Scientist: A tyrosine on one of the target's helices lies against the binder's CDR3 loop. The target is a DUF4376 domain-containing protein from Rhizobiaceae, and the binder is a nanobody.

The target sequence is MDISKLVNSEDLFELNLAGPDTDELVGIRFMIRSAESDAVKRVVRQHSDKFLASRKKKLTASKVEAEYLDKAAASVASWDWGDHNWKGEKPECTFEKAREVLEEAAWIYDQVATASEDRANFTKSLAKGSAKP

The starting nanobody is QVQLVESGGGLVQAGGSLRLSCVVSGSVFSSNPMGWYRQAPGKQRELVAAILSDGSTAYVDSVKGRFTISKDNAKKTVYLQMNSLKPEDTADYFCNLILPRRPVQFVWGQGTQVTVSS

The two are predicted to dock like this:
């Protein structure tokens, strides 16, 4: 096995949402990018570049919250709402809609951010490749 | 609980150097934004230097080229090397760490005084 390939940060992780303050799964699935993926790293870099270019160099709670929210939203590649809706519909998985969901539902945000940051979710044995349907 | 303890302040002649240290206790450190702020009497607390989420560093213009922020993850310590000190650098210096709580939490130390005499 080539050890340089043990971790693939571009793999997606299937997150099956638990409800708020419970281990009971609610039937909603998110496909999550690693925090080390190019898409997520690009968003973090954009925030750092904006801060470095600013004249005041003022790091506020709102700017940090915006970065964390954008980072988590960038980690959502797709979703399946199952039998549930968000505000009366099954929304398309866009960056803007993911950002909205994560901003308004802290219990979803916490699970998404944790899943994306957990390197173990993106570490696998190359001898046991992904199953095909 | 996360706690920050600063050290290394004191009285120094203009042109001199000091190195401030900030030891972080608790389970967080490596990717949290950290920085040094200062507050002179009658002024607002202002950023001096920061290490951002991606590890890049930022400085206010008045200290560029004179101050260097760095960290040692093994020791859970952030440093501020202060060279070519000027009387206008006189202030209380505070270490800061940002926790990704909701709402975001800014954690501060108690500060260390730096006095630069002419």
């Amino acid at each position: 096995m080539d050890i340089s390939k043990l971790v693939n940060s571009e793999d997606l992780f299937e997150l099956n949402l638990a409800g708020p303050d419970t281990d009971e799964l609610v039937g909603i699935r998110f496909m999550i990018r690693s925090a080390e993926s190019d898409a997520v790293k690009r968003v973090v870099r954009q925030h750092s570049d904006k801060f470095l270019a600013s004249r005041k160099k003022k790091l506020t709670a709102s700017k940090v919250e915006a970065e964390y929210l954008d980072k988590a939203a960038a980690s959502v590649a797709s979703w399946d709402w199952g039998d549930h809706n968000w505000k009366g519909e099954k929304p398309e998985c866009t960056f803007e809609k993911a950002r909205e969901v994560l901003e308004e539902a802290a219990w979803i945000y916490d699970q998404v951010a944790t899943a994306s940051e957990d390197r173990a979710n993106f570490t696998k044995s190359l001898a046991k490749g992904s199953a095909k349907p | 609980q996360v706690q920050l303890v600063e050290s290394g302040g004191g009285l120094v002649q203009a042109g001199g150097s000091l190195r401030l240290s900030c030891v972080v206790s608790g389970s967080v450190f490596s990717s949290n934004p950290m920085g040094w702020y200062r507050q002179a009497p009658g002024k607002q607390r202002e950023l001096v230097a920061a290490i951002l989420s991606d590890g890049s560093t930022a400085y206010v213009d008045s200290v560029k080229g004179r101050f260097t922020i760095s960290k040692d993850n093994a020791k859970k310590t952030v440093y501020l090397q202060m060279n070519s000190l000027k009387p206008e650098d006189t202030a209380d210096y505070f270490c800061n760490l940002i926790l990704p709580r909701r709402p975001v939490q800014f954690v501060w130390g108690q500060g260390t005084q730096v006095t630069v005499s002419s």

How do they meet?

Colleague: All structures and binding effects here come from computation, not measurement. Numbering is sequential along each chain, with no antibody scheme. That tyrosine is Tyr68, and CDR3 covers it along with the target's Ala61, Val64 and Glu65. CDR2 rests on the target's Ser48, Phe51 and Leu52, with polar links to Arg45 and Glu67.

Scientist: The binder's Ile98, in CDR3, rests on target Val64. Should I98V be considered a downgrade?

Colleague: Yes, a predicted downgrade, so Ile98 stays. Valine touches target Tyr68 and makes a backbone hydrogen bond to it, but leaves Val64. Being a carbon shorter, it may fill this space less well.

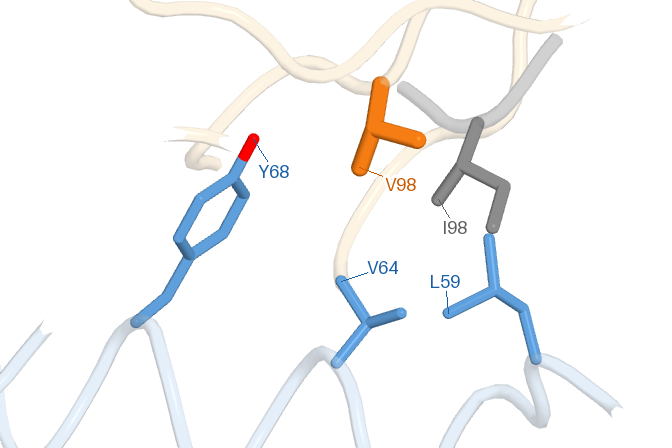
I98V, with the old side chain in gray, the new one in orange, and target Leu59, Val64 and Tyr68 in blue. These views use one predicted model apiece and draw its polar contacts as dashes; the description keeps to bonds found in a majority of the models.

Scientist: In CDR2, Ser56 grazes target Ser48 and Leu52, while CDR3's Phe106 lies on target Ala61. Does S56R with F106W make the binder less effective?

Colleague: No, it is predicted to be more effective, and becomes the best design so far. Arg56 forms a salt bridge with target Asp49 and leans on target Leu52, while Trp106 reaches the target loop at Leu59 and Thr60. These gains apparently outweigh Arg56 sitting near the target's positive Arg45, which loses its salt bridge to binder Asp54. Neither change can be credited alone.

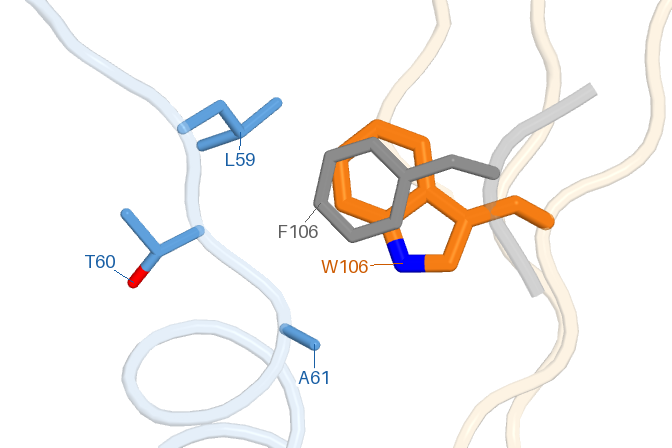
F106W beside target Leu59, Thr60 and Ala61.

Scientist: Suppose V104P is introduced in CDR3, where valine touches target Ala61, Val64, Glu65 and Tyr68. What happens to binding?

Colleague: Little difference is predicted, and Val104 stays. Proline keeps those contacts except Ala61, and binder Ile98 gains Tyr68. Either compact, nonpolar residue seems to suit this spot.

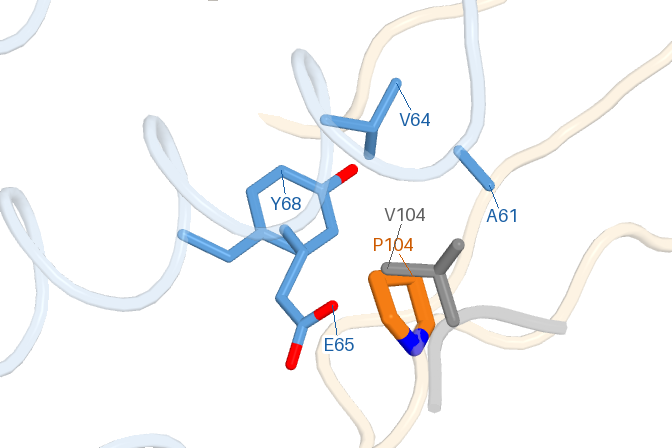
V104P with target Ala61, Val64, Glu65 and Tyr68.

Scientist: CDR2's Ala58 sits on target Phe51, and Trp106 on target Leu59 and Thr60. Is A58M with W106V a downgrade?

Colleague: Yes, a large predicted one, and both are dropped. The binder has no reliable placement, so contacts cannot explain it. Methionine might crowd Phe51, or valine might fall short of the target loop.

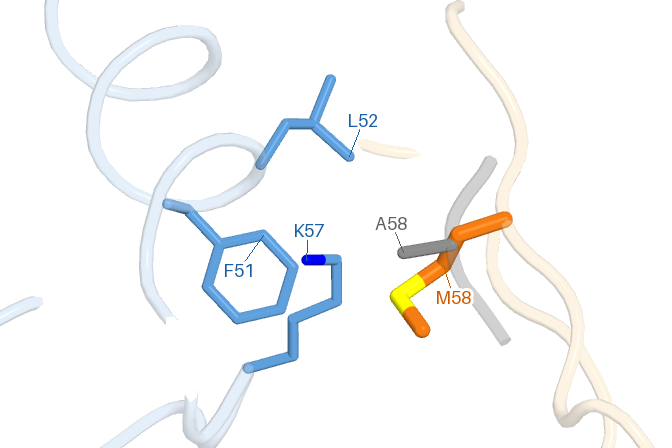
A58M near target Phe51, Leu52 and Lys57.

Scientist: CDR1's Asn32 brushes target Tyr68. Binder Leu52 contacts target Ser48, Phe51 and Leu52, and binder Ala58 shares Phe51. Do N32R, L52P and A58F together make binding less effective?

Colleague: Yes, far less in the prediction, so none is kept. The bound arrangement is too uncertain to interpret. Proline could distort CDR2, and the larger side chains might not fit, but these are guesses.

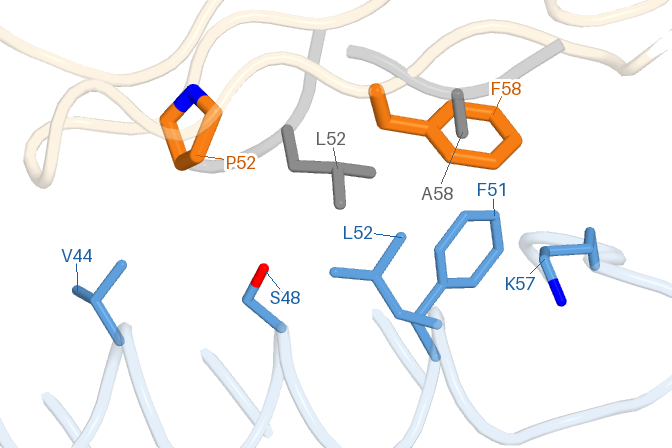
L52P and A58F with target Val44, Ser48, Phe51, Leu52 and Lys57.

Scientist: CDR1's Pro33 lies against target Tyr68. What would P33L do?

Colleague: Binding is expected to improve, making this the best design so far. Leu33 touches both Val64 and Tyr68 on the target, and its backbone hydrogen-bonds to Tyr68. Binder Ile98 also gains Tyr68, though Val104 loses target Ala61. Leucine probably covers this hydrophobic patch more fully, and unlike proline it has a backbone NH to donate.

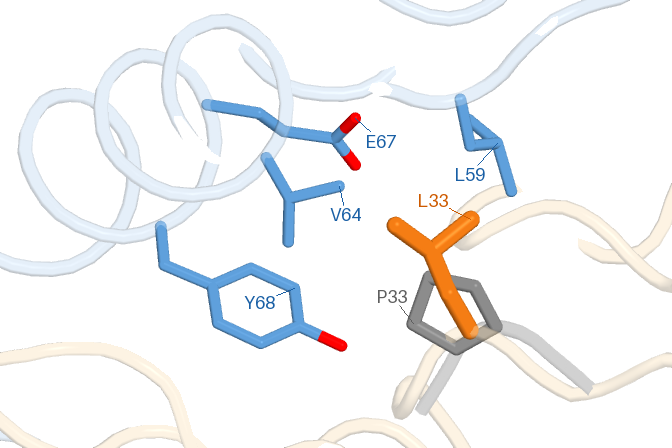
P33L beside target Leu59, Val64, Glu67 and Tyr68.

Scientist: Leu33 now covers that patch, binder Leu52 lies around target Phe51, and Trp106 touches target Leu59. Is combining L33N, L52T and W106F a step down?

Colleague: Yes, modelled binding weakens, and the variant is set aside. Asn33 hydrogen-bonds to target Glu67 and Tyr68 but leaves Val64. Thr52 keeps leucine's partners, and Phe106 trades target Leu59 for Ala61. Binder Leu47 and Ala50 gain target Phe51, but that may not repay the smaller hydrophobic surface at the changed positions.

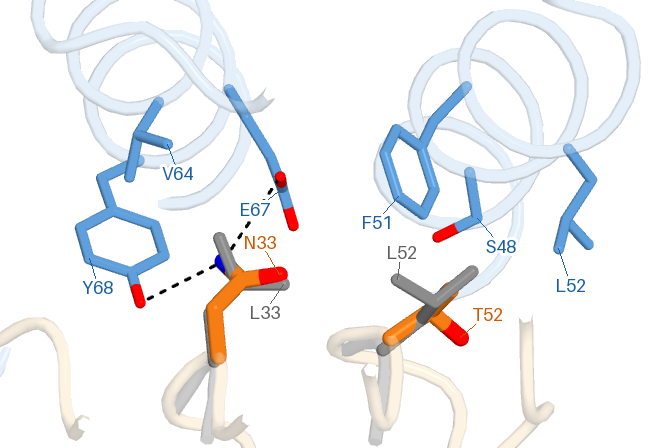
L33N and L52T with target Ser48, Phe51, Leu52, Val64, Glu67 and Tyr68.

Scientist: In CDR3, Ile98 contacts target Val64 and Tyr68, while Pro103 hardly reaches target Glu65. Does I98W with P103K render the binder less effective?

Colleague: Yes, by the prediction, so neither is adopted. Trp98 keeps those contacts and spreads onto target Leu59, Thr60 and Ala61, while Lys103 stays peripheral. Binder Trp106 loses Leu59, so the tryptophans may compete for space. Touching more of the target need not mean fitting better.

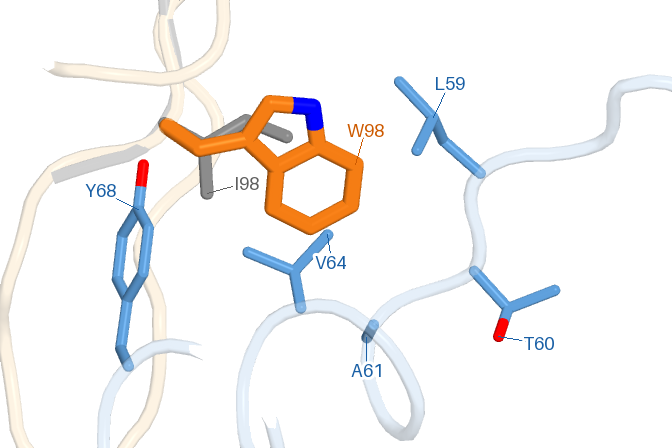
I98W among target Leu59, Thr60, Ala61, Val64 and Tyr68.

Scientist: In CDR2, Ser53 hydrogen-bonds to target Glu67, and Tyr59 skims target Lys57. Suppose S53Y and Y59L go in. What follows?

Colleague: Binding is expected to weaken, and both are left out. Tyr53 reaches target Val44, Tyr68 and Lys71 and hydrogen-bonds to Glu117, but gives up Glu67. Leu59 in the binder still only skims Lys57. Losing serine's short polar link may be the cost, although Y59L could contribute.

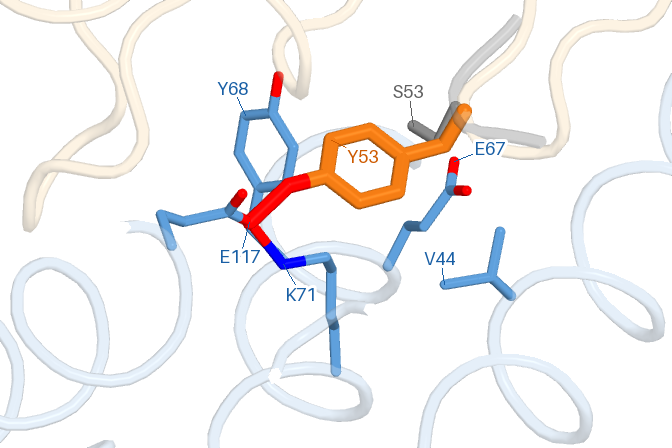
S53Y with target Val44, Glu67, Tyr68, Lys71 and Glu117.

Scientist: CDR3's Gln105 has no lasting contact with the target. Should Q105E count as a downgrade?

Colleague: No, it is essentially a lateral move in the prediction, and Gln105 stays. Glutamate finds no regular partner either, so the added charge probably has little to act on.

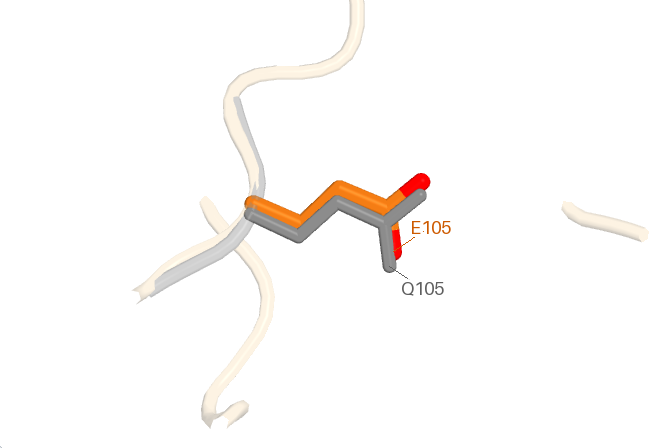
Q105E, with no target residue near enough to draw.

Scientist: CDR1's Phe29 rests on target Thr114 and Glu117, and Leu33 on target Val64 and Tyr68. Does F29S with L33P reduce binding?

Colleague: Yes, predicted binding falls sharply, and neither is kept. Ser29 hydrogen-bonds to Glu117 but loses Thr114. Pro33 still touches Tyr68, without the backbone hydrogen bond or the Val64 contact. Undoing the leucine probably matters, though this pair cannot apportion the loss.

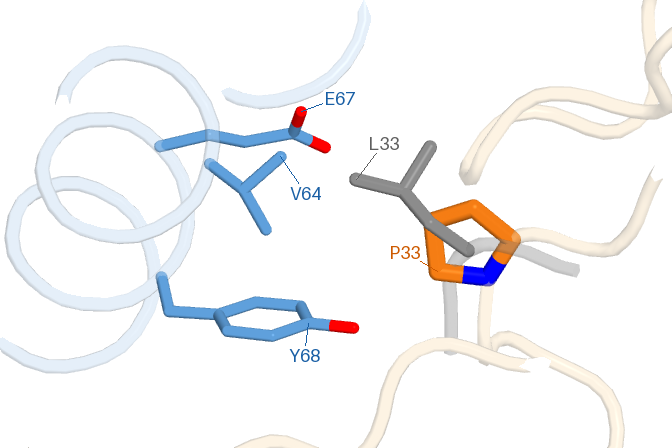
L33P beside target Val64, Glu67 and Tyr68.

Scientist: Suppose F29S comes with I98V instead, replacing that same phenylalanine and the isoleucine on target Val64 and Tyr68. What happens then?

Colleague: Computed binding hardly moves, so the best design so far stands. Ser29 hydrogen-bonds to target Glu117, Val98 keeps isoleucine's contacts, and Trp106 gains target Ala61 and Val64. Valine may be tolerated now because binder Leu33 and Trp106 help fill the space around it. This also points to L33P as the likelier cause of the previous loss.

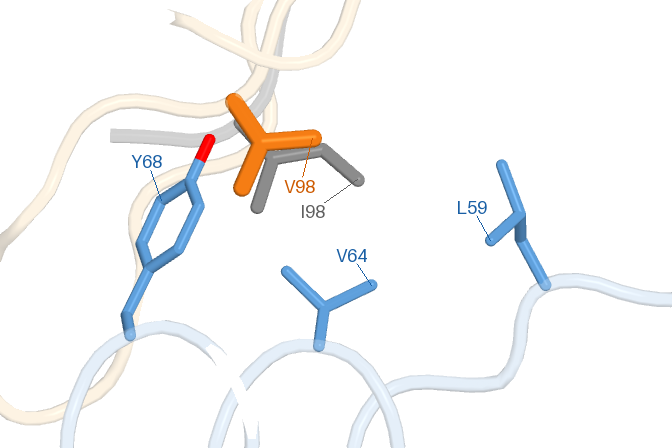
I98V with target Leu59, Val64 and Tyr68.

Scientist: Is L33N alone a downgrade, replacing the leucine on target Val64 and Tyr68?

Colleague: Yes, a predicted downgrade, so Leu33 remains. Asparagine keeps the backbone bond and adds hydrogen bonds to target Glu67 and Tyr68, but loses the nonpolar contacts. Polar groups must shed water to pair up, so the new bonds probably repay less than leucine's close fit.

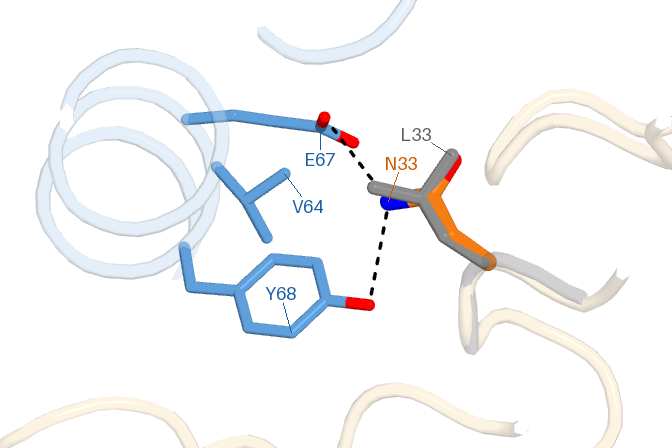
L33N near target Val64, Glu67 and Tyr68.

Scientist: CDR2's Asp54 hydrogen-bonds to target Ser48. In CDR3, Val104 lies on target Val64, Glu65 and Tyr68, and Trp106 on target Leu59. Do D54F, V104M and W106L make the binder less effective?

Colleague: Yes, much less, according to the prediction, and all are discarded. No dependable complex emerges to show why. Phenylalanine cannot replace aspartate's hydrogen bond, but either CDR3 change could also be responsible.

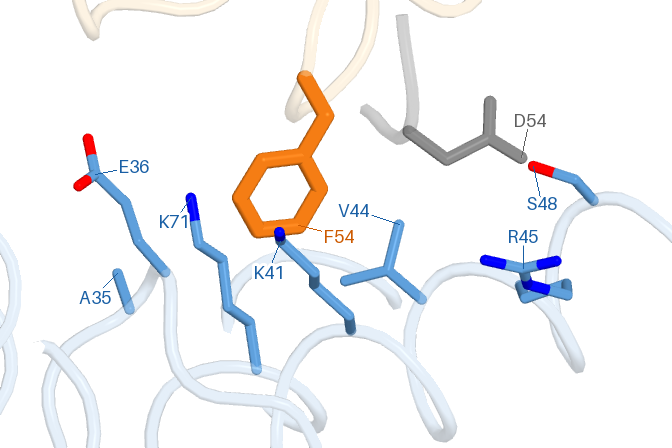
D54F with surrounding target residues, including Lys41, Val44, Arg45 and Ser48.

Scientist: In CDR1, Val28 has no persistent target contact, and Ser30 just brushes target Glu117 and Arg119. Val104 still lies on target Val64, Glu65 and Tyr68. What if V28T, S30G and V104P are introduced?

Colleague: Binding is predicted to improve, and all are carried forward. Thr28 stays free of steady contact, Gly30 grazes Glu117, and Pro104 keeps valine's partners. Elsewhere, binder Arg102 gains a salt bridge with target Glu65, and Trp106 gains target Val64. The loops may settle more favorably, but V104P alone is neutral in the earlier design, so proline cannot simply take the credit.

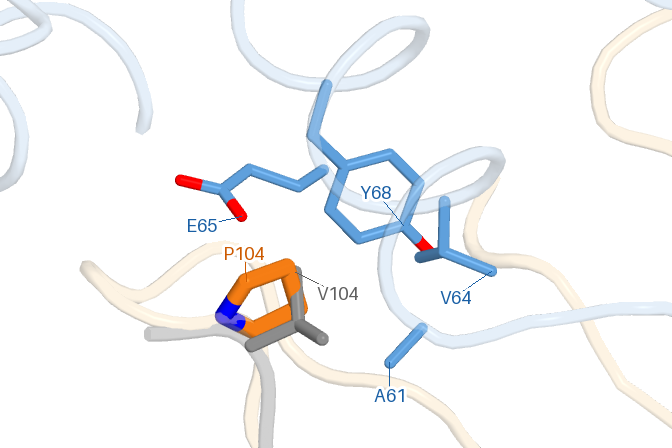
V104P against target Ala61, Val64, Glu65 and Tyr68.

Scientist: Which design is best overall?

Colleague: That one, which carries V28T, S30G, P33L, S56R, V104P and F106W and is predicted to bind far better than the start, with a confidently modelled interface.

Its sequence is QVQLVESGGGLVQAGGSLRLSCVVSGSTFGSNLMGWYRQAPGKQRELVAAILSDGRTAYVDSVKGRFTISKDNAKKTVYLQMNSLKPEDTADYFCNLILPRRPPQWVWGQGTQVTVSS

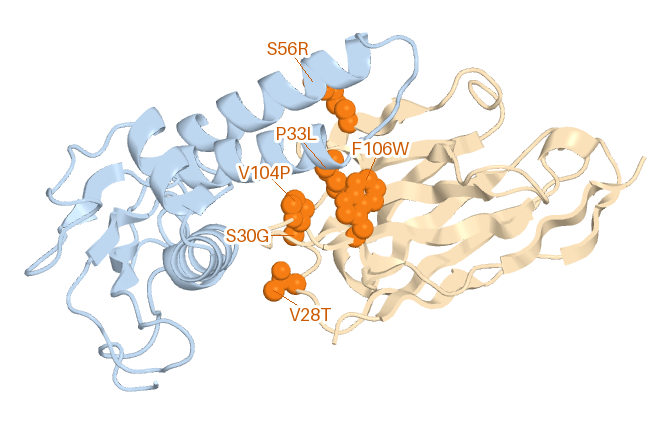
The final complex, with the target in pale blue, the binder in pale orange, and side chains that differ from the start as orange spheres.

Scientist: What does this target want from a binder?

Colleague: The predictions favor well-fitted nonpolar cover for the target's Val64 and Tyr68. On the binder, that means leucine at 33, isoleucine at 98, where valine is tolerated only in some surroundings, and proline or valine at 104. Tryptophan at 106 extends the cover to target Leu59, though its benefit is never separated from that of arginine at 56. Binder Leu52 and the small Ala58 cover target Phe51.

Around these patches, the favored design pairs binder Ser53 with target Glu67, Asp54 with Arg45 and Ser48, Arg56 with Asp49, and Arg102 with Glu65. The predictions argue against asparagine or proline at binder position 33. Less certainly, since these changes come in combinations, they disfavor bulky residues at 53, 54 and 58, tryptophan at 98, proline at 52, and smaller side chains at 106.